The target was a winged helix DNA-binding domain-containing protein from Actinomycetes: MNSTNRRHPRLDLNPAFTNPLRFSLMAALSGAESLTFKYARDFLDTTDSTLSKHISALEELGYVQVSKGFAGKFPQTSIKLSGAGKRAWRDHLDVLRAIAQSGPAPS

The starting antibody Fv, with VH and VL each numbered sequentially, was: VH: EVTLKESGPALVKPTQTLTLTCTFSGFSKDDNFPVIGWIRQPPGKALEWLANIFLSDKKRYNPSLKNRLTISKDTSKNQVVLTMTNMDPVDTATYYCARSEGLSFNVWGQGTMVTVSS VL: DIQMTQSPSSLSASVGDRVTITCLASEDIYGQLAWYQQKPGKAPKLLIYAAYRLQSGVPSRFSGSGSGTDYTLTISSLQPEDFATYYCQQAYKFPLTFGGGTKVEIK

The predicted pose of the binder on its target:
């Protein structure tokens, strides 16, 4: 017997964050004002190409901002959460918490 | 609160180039520049996506119209500009700009009707 | 390109009715689906994103369901302000594509 307005909290999970590396990238960005690409790559134990793919996907979703500049004469790319990214991440963590707390009531 | 408004000509002759401007305001201090898309709707017909421009000036175009579309931004004016070449009467539509989050369009302009006729 | 097939193209209903609109994608879109409401002479309004998530300010009588290629918008108890045209949109890959629309009319 299903209510049309009642549903399991897992249905509110953001599918953009299901990939473990992308989830971990979002977590790392949420704890910092920004990260350099090189730092994020090394921190997450990943490659340039794999990290770049996930950053590009998050950028197209509007969740991260990518800034390109220089540290001295060396090119440097920095990544930070956008306002939309921060909201999406907070919502996702709230959903995970709700799922963790959603066990059936004792009978 | 983000707001968006389209501006441009109401009437364009066949073969002319259409230029539309989307002016936006009210984004949060954490967003320097929103992801903006353009969508059109011919009278009585369905919505058609045209183009997106992203935070890094990356761009995506509807491939059926790719050779006709150019999207650009002016961050100093909070504007996105869409240019569409070689207009034809079948391009008569309401043109919307909209903010994209998660590739869904959560804030829309009021739309601007563009009629293409002699 | 992902084609979105929406059905029915129109329907007539009374205030208080449960209304169901379906949207079929030509390939799996992994829950990346939005629903819009559009009233005559107005811009579309986002109702539901990520197949299930209610946009802020949207009444709880609206709900989304489905997975894979098959998605549904449900209005649990139709109100006078709900007579409008509804569009689905896949938010999975470019080019972004919309369904043909479903016009909900008063009986």
């Amino acid at each position: 017997m299903n209510s049309t307005n009642r549903r399991h909290p897992r249905l509110d999970l953001n599918p953009a964050f299901t990939n473990p590396l992308r989830f971990s990238l979002m977590a790392a960005l949420s704890g910092a004002e920004s990260l350099t690409f090189k730092y994020a790559r090394d921190f997450l134990d990943t490659t340039d190409s794999t990290l770049s793919k996930h950053i590009s996907a998050l950028e197209e979703l509007g969740y991260v901002q990518v800034s390109k500049g220089f540290a001295g004469k060396f090119p440097q790319t920095s990544i930070k959460l956008s306002g939309a990214g921060k909201r999406a991440w907070r919502d996702h963590l709230d959903v995970l918490r709700a799922i963790a707390q959603s066990g059936p009531a004792p009978s | 609160e983000v707001t968006l408004k389209e501006s441009g000509p109401a009437l364009v002759k066949p073969t002319q180039t259409l230029t539309l401007t989307c002016t936006f305001s009210g984004f949060s201090k954490d967003d320097n520049f929103p992801v903006i898309g353009w969508i059109r709707q011919p009278p009585g017909k369905a919505l058609e996506w045209l183009a997106n421009i992203f935070l890094s000036d990356k761009k995506r175009y509807n491939p059926s119209l790719k050779n006709r579309l150019t999207i650009s931004k002016d961050t100093s004016k909070n504007q996105v500009v869409l240019t569409m070449t070689n207009m034809d009467p079948v391009d008569t539509a309401t043109y919307y700009c909209a903010r994209s989050e998660g590739l869904s369009f959560n804030v829309w302009g009021q739309g601007t009707m563009v009629t293409v006729s002699s | 390109d992902i084609q979105m097939t929406q059905s029915p193209s129109s329907l007539s209903a009374s205030v208080g009715d449960r209304v169901t609109i379906t949207c079929l994608a030509s390939e799996d879109i992994y829950g990346q689906l939005a629903w819009y409401q559009q009233k005559p002479g107005k811009a579309p309004k986002l109702l539901i994103y990520a197949a299930y998530r209610l946009q802020s300010g949207v009444p709880s009588r609206f709900s989304g369901s489905g997975s894979g290629t098959d998605y549904t918008l449900t209005i649990s108890s139709l109100q006078p302000e709900d007579f409008a045209t509804y569009y689905c949109q896949q938010a999975y890959k470019f080019p972004l594509t919309f369904g043909g629309g479903t016009k909900v009319e008063i009986k």

All structures and binding outcomes were computational predictions, and none was measured.

Round 1 tested VH R60H in CDR-H2, where the arginine formed a salt bridge with target E60. The variant came out behind the starting design in the prediction, so the start remained the reference. Histidine still hydrogen-bonded to and rested against target E60, but this shorter, mostly neutral side chain probably could not replace the charge pairing.

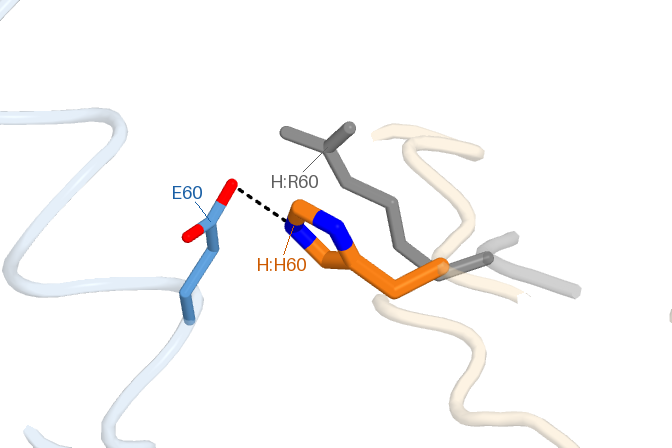
VH R60H is shown with target E60, with the old side chain in gray, the new one in orange and the target in blue. The close-ups each come from a single predicted structure, whose polar contacts are dashed; some don't hold up in repeat predictions, and the text doesn't count them.

Round 2 introduced VH E101M in CDR-H3, replacing a glutamate that lay against target A84 and paired with target R87. The predicted loss was large. No reliable pose emerged, although removal of the salt bridge was a plausible cause.

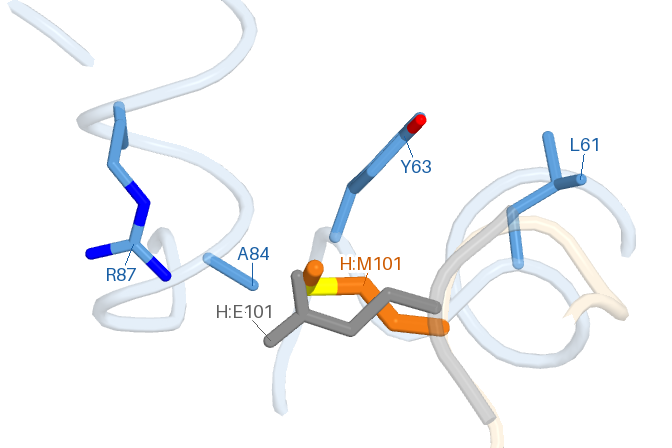
VH E101M is shown with target L61, Y63, A84 and R87.

In round 3, VH G102L replaced a glycine whose backbone hydrogen-bonded to that of target L61. The calculation strongly disfavored it. The complex could not be placed with confidence; such a close backbone approach may have left no room for a side chain.

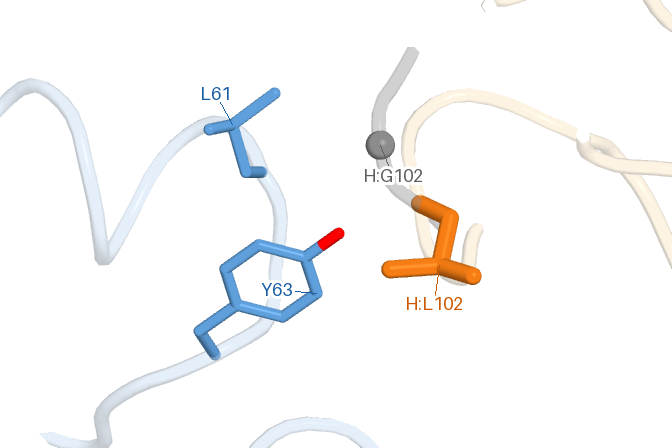
VH G102L is shown with target L61 and Y63.

Round 4 tried VH G102W at the same backbone contact with target L61. This variant was far inferior by the score. Its pose was also uncertain, and the two results suggested that the site tolerated neither aliphatic nor aromatic bulk.

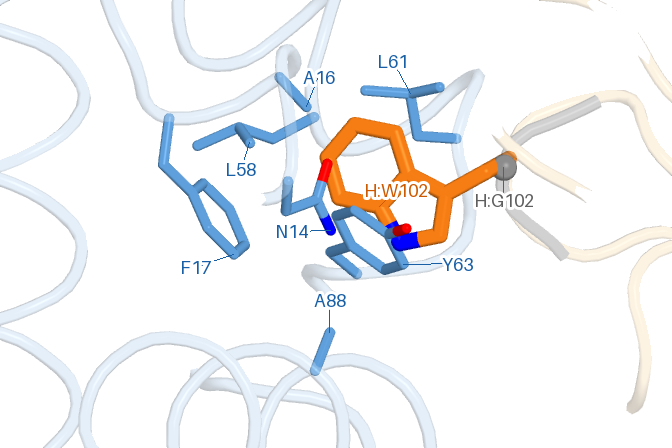
VH G102W, laid onto the earlier design's pose, is shown with target N14, A16, F17, L58, L61, Y63 and A88.

Round 5 made VH R99G, removing a CDR-H3 arginine that sat near the like charge of target R87. The result was a predicted loss, leaving the starting design as the reference. Glycine made no stable target contact, and the pose shifted. VH S56 reached target V66 and VL Y30 reached target P15, but VH E101 left target A84, VL Q32 left target P15, and the VH G102 backbone bond broke. The arginine may have supported the loop's shape despite the nearby positive charge.

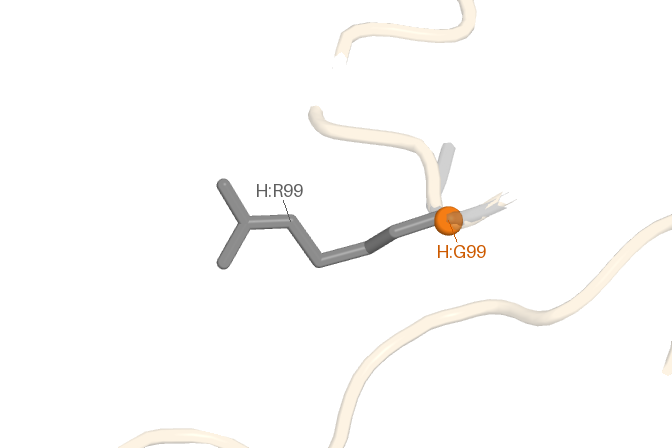
VH R99G is shown with the old binder laid onto the new pose and no target residue close enough to be drawn.

Round 6 tested VL Y52S in CDR-L2, where tyrosine contacted target L11 and made a backbone hydrogen bond to target R7. It came out ahead in the prediction and became the reference. Serine hydrogen-bonded to target D12, while VL R53 lost its bond to that residue's backbone. VL Y30 gained contact with target P15, and VH R99 was no longer close to target R87. The smaller side chain may have let this design settle more favorably.

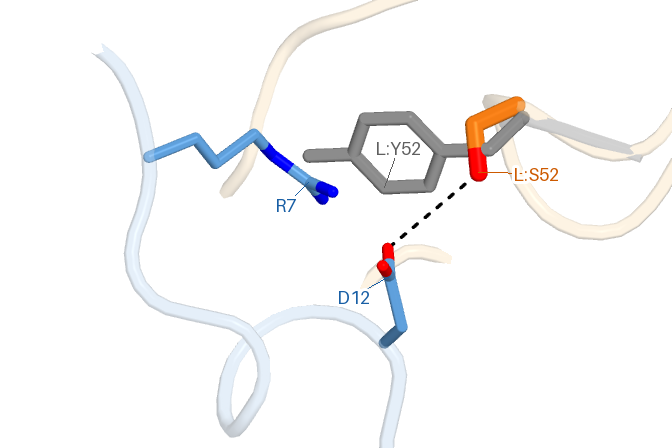
VL Y52S is shown with target R7 and D12, with the old binder laid onto the new pose.

Round 7 combined VH F33L/R60L/L103V. The original residues, respectively, grazed target Q65, formed a salt bridge with target E60 and rested on target L61. The combination was inferior by the score and was dropped. VH L33 had no persistent contact, VH L60 touched target E60 without charge pairing, and VH V103 stayed on target L61. The pose moved, adding CDR-H2 contacts with target V66 and E59 but breaking the bonds from VH D30 and D31 to target Q65, K86 and G83. Those polar losses probably mattered, though no single substitution could be blamed.

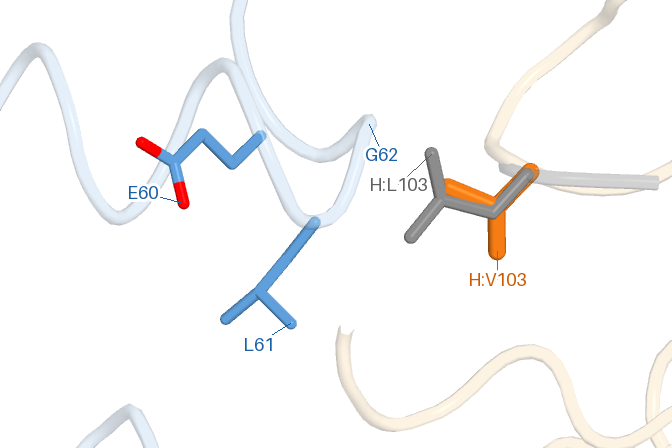
VH L103V is shown with target E60, L61 and G62, with the old binder laid onto the new pose.

In round 8, VH D31N altered a CDR-H1 aspartate that hydrogen-bonded to the backbone of target G83. A large predicted loss followed. Asparagine held no steady contact, and neighboring VH D30 lost both its backbone bond to target Q65 and its salt bridge with target K86. Target G83 lay at the start of a helix, where exposed backbone NH groups tend to suit a carboxylate, which may explain why a similarly sized amide did not suffice.

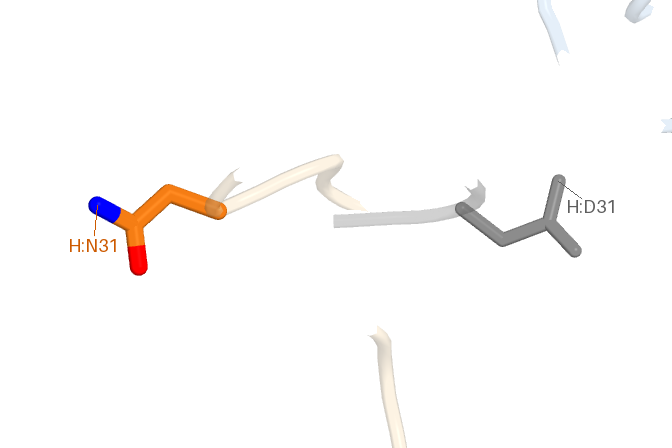
VH D31N is shown with the old binder laid onto the new pose and no target residue near enough to appear.

Round 9 repeated VH R60H, now alongside VL S52, with the arginine still paired to target E60. The variant fell far behind the reference in the prediction. This time no dependable pose was obtained, and the outcome again suggested a need for the salt bridge.

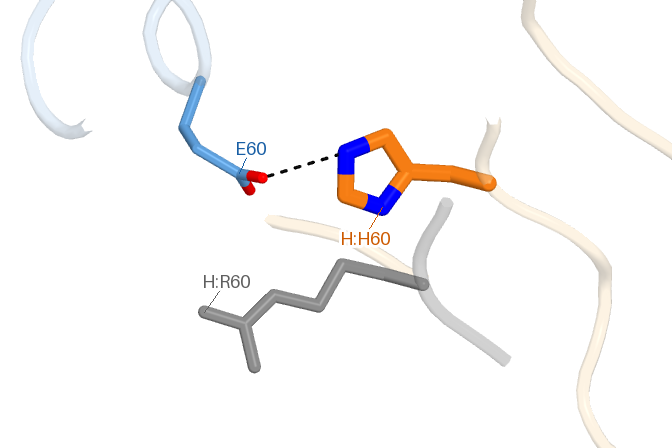
VH R60H is shown with target E60.

Round 10 introduced VH F54Y in CDR-H2, where phenylalanine lay against target E60. The calculation favored it, and it was carried into the reference. Tyrosine contacted both target E59 and E60 and hydrogen-bonded to the latter's backbone. VH K58 also reached target E59, and the backbone bond to target Q65 passed from VH D30 to VH F33. The added hydroxyl probably suited this polar surface while preserving the ring's packing.

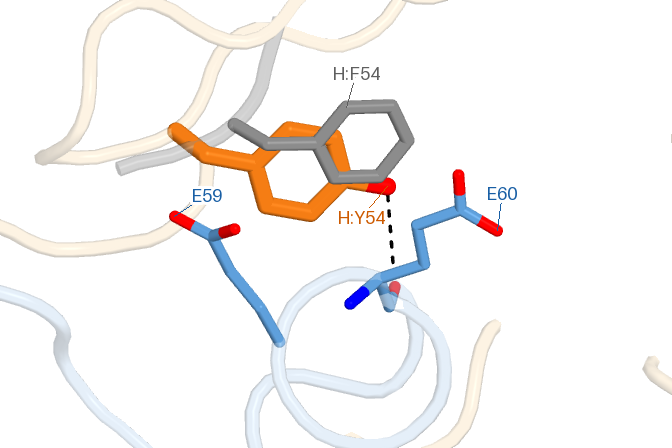
VH F54Y is shown with target E59 and E60.

Round 11 combined VH K58H with VL Q32M/A51E. The lysine hydrogen-bonded to target S56, lay along target E59 and E60, and formed a salt bridge with the latter; the glutamine contacted target P15, and the alanine only brushed target R7. The set was far inferior by the score and was not kept. VH H58 touched and hydrogen-bonded to target E60, VL M32 stayed on target P15, and VL E51 paired with target R7, while VL S67 lost contact with target L11. Losing the lysine's interactions may have outweighed the new salt bridge, but the substitutions were not tested separately.

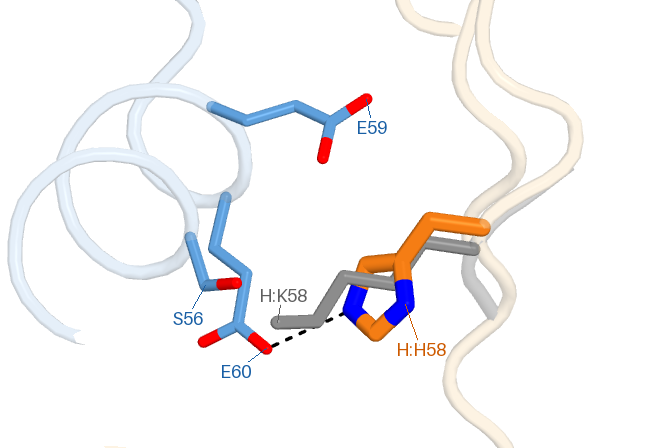
VH K58H is shown with target S56, E59 and E60.

Round 12 joined VH N32I/L103M with VL Y30I. The asparagine hydrogen-bonded to target K80 and, through its backbone, to target Q65; the leucine rested on target L61 and the tyrosine on target P15. Together they gave a predicted gain and formed the new reference. VH I32 kept the backbone bond and packed against target K80, VH M103 remained on target L61, and VL I30 scarcely reached target P15. VH D30 gained packing with target G83 and K86, as did VH L55 with target V66. The VH Y54 hydrogen bond disappeared, as did the packing of VH K58 on target E59 and VL Q32 on target P15. A closer fit around CDR-H1 was a possible explanation, but the gain belonged to the whole set.

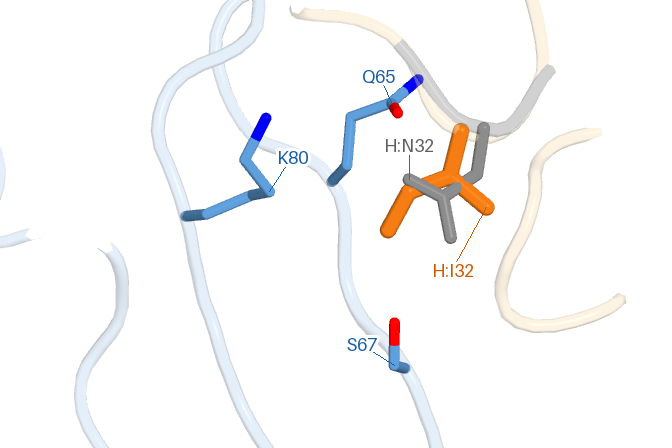
VH N32I is shown with target Q65, S67 and K80.

Round 13 tested the reversion VL S52Y, at a serine that by then only grazed target R7. It was about level by the score, so serine was retained. Tyrosine lay against target R7, and VL Q32 regained target P15. The earlier advantage of serine apparently depended on the surrounding design.

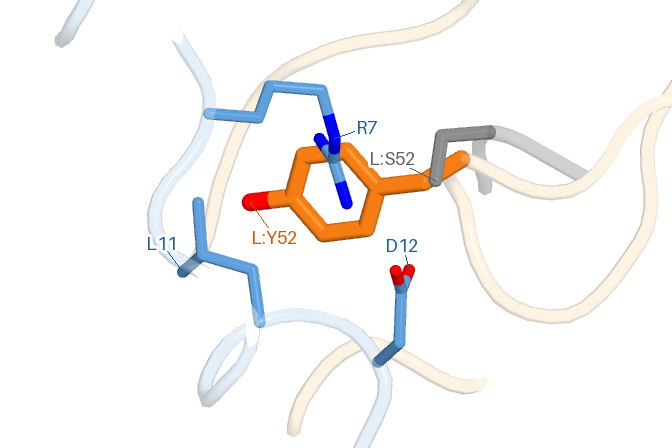
VL S52Y is shown with target R7, L11 and D12.

In round 14, VH I32S replaced the isoleucine that packed against target K80 and made a backbone bond to target Q65. The calculation disfavored the change. Serine preserved the bond but lost the packing, although VH D31 gained contact with target S82. This suggested that a larger nonpolar side chain was useful beside the hydrocarbon portion of the target lysine.

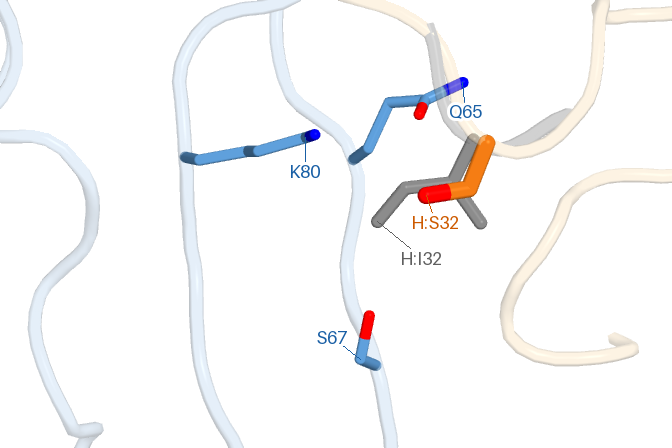
VH I32S is shown with target Q65, S67 and K80.

Round 15 made the reversion VH M103L at the contact with target L61. The prediction was essentially unchanged, and methionine stayed. Leucine made the same contact, and VH Y54 recovered its bond to the target E60 backbone. Methionine therefore seemed unnecessary for the round 12 gain, and that hydrogen bond did not appear decisive.

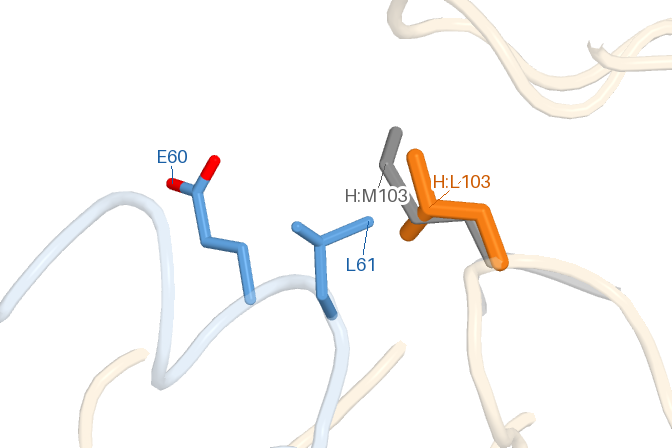
VH M103L is shown with target E60 and L61.

Round 16 tested VH F33K, where the phenylalanine's backbone hydrogen-bonded to target Q65. The variant came out far behind in the prediction. Lysine found no stable partner, VH I32 lost its contacts with target Q65 and K80, and VH D30 lost its backbone bond to target K80, although VL R53 gained packing with target D12. The ring probably helped hold CDR-H1 in a shape that presented its backbone to the target.

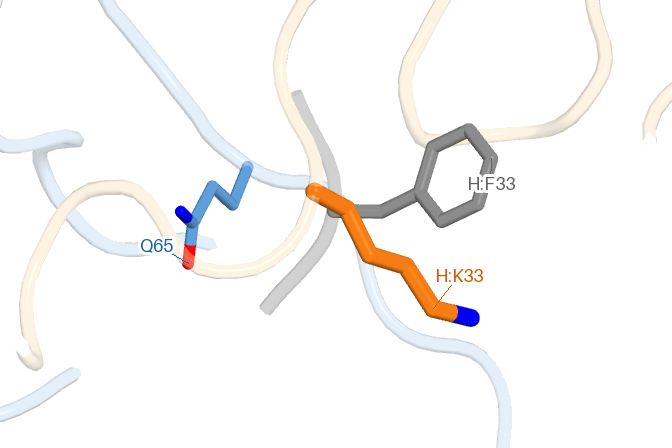
VH F33K is shown with target Q65.

The best design overall was the round 12 reference, which carried VH N32I/F54Y/L103M and VL Y30I/Y52S. It was far superior to the start by the score, and its interface was predicted with confidence.

Its sequence was: VH: EVTLKESGPALVKPTQTLTLTCTFSGFSKDDIFPVIGWIRQPPGKALEWLANIYLSDKKRYNPSLKNRLTISKDTSKNQVVLTMTNMDPVDTATYYCARSEGMSFNVWGQGTMVTVSS VL: DIQMTQSPSSLSASVGDRVTITCLASEDIIGQLAWYQQKPGKAPKLLIYAASRLQSGVPSRFSGSGSGTDYTLTISSLQPEDFATYYCQQAYKFPLTFGGGTKVEIK

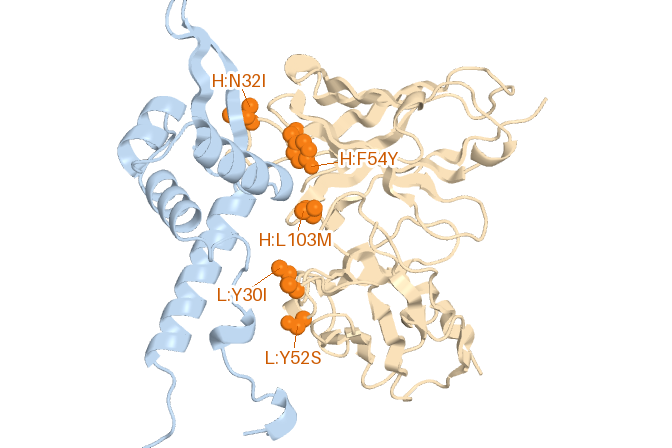
The final complex is shown with the target in pale blue, the binder in pale orange and the side chains that differ from the start as orange spheres.

Overall, the predictions favored an interface carried mainly by VH, with charges matched to two target patches. Acidic target E59 and E60 were best met by the long, positive VH K58 and R60, with tyrosine at VH 54. The target helix bearing G83, K86 and R87 called for carboxylates at VH 31, 30 and 101, respectively. Along the target strands, the calculation favored backbone bonds from CDR-H1 to target Q65, with nonpolar isoleucine at VH 32 and phenylalanine at VH 33. Near target L61, it favored glycine at VH 102 and accepted either leucine or methionine at VH 103. VL 52 tolerated serine or tyrosine in the final background. The predictions argued against neutralizing VH D31 or E101, replacing VH R60 with histidine, adding bulk at VH 102, or putting lysine at VH 33 or glycine at VH 99, where the original side chains may have supported the binding loops.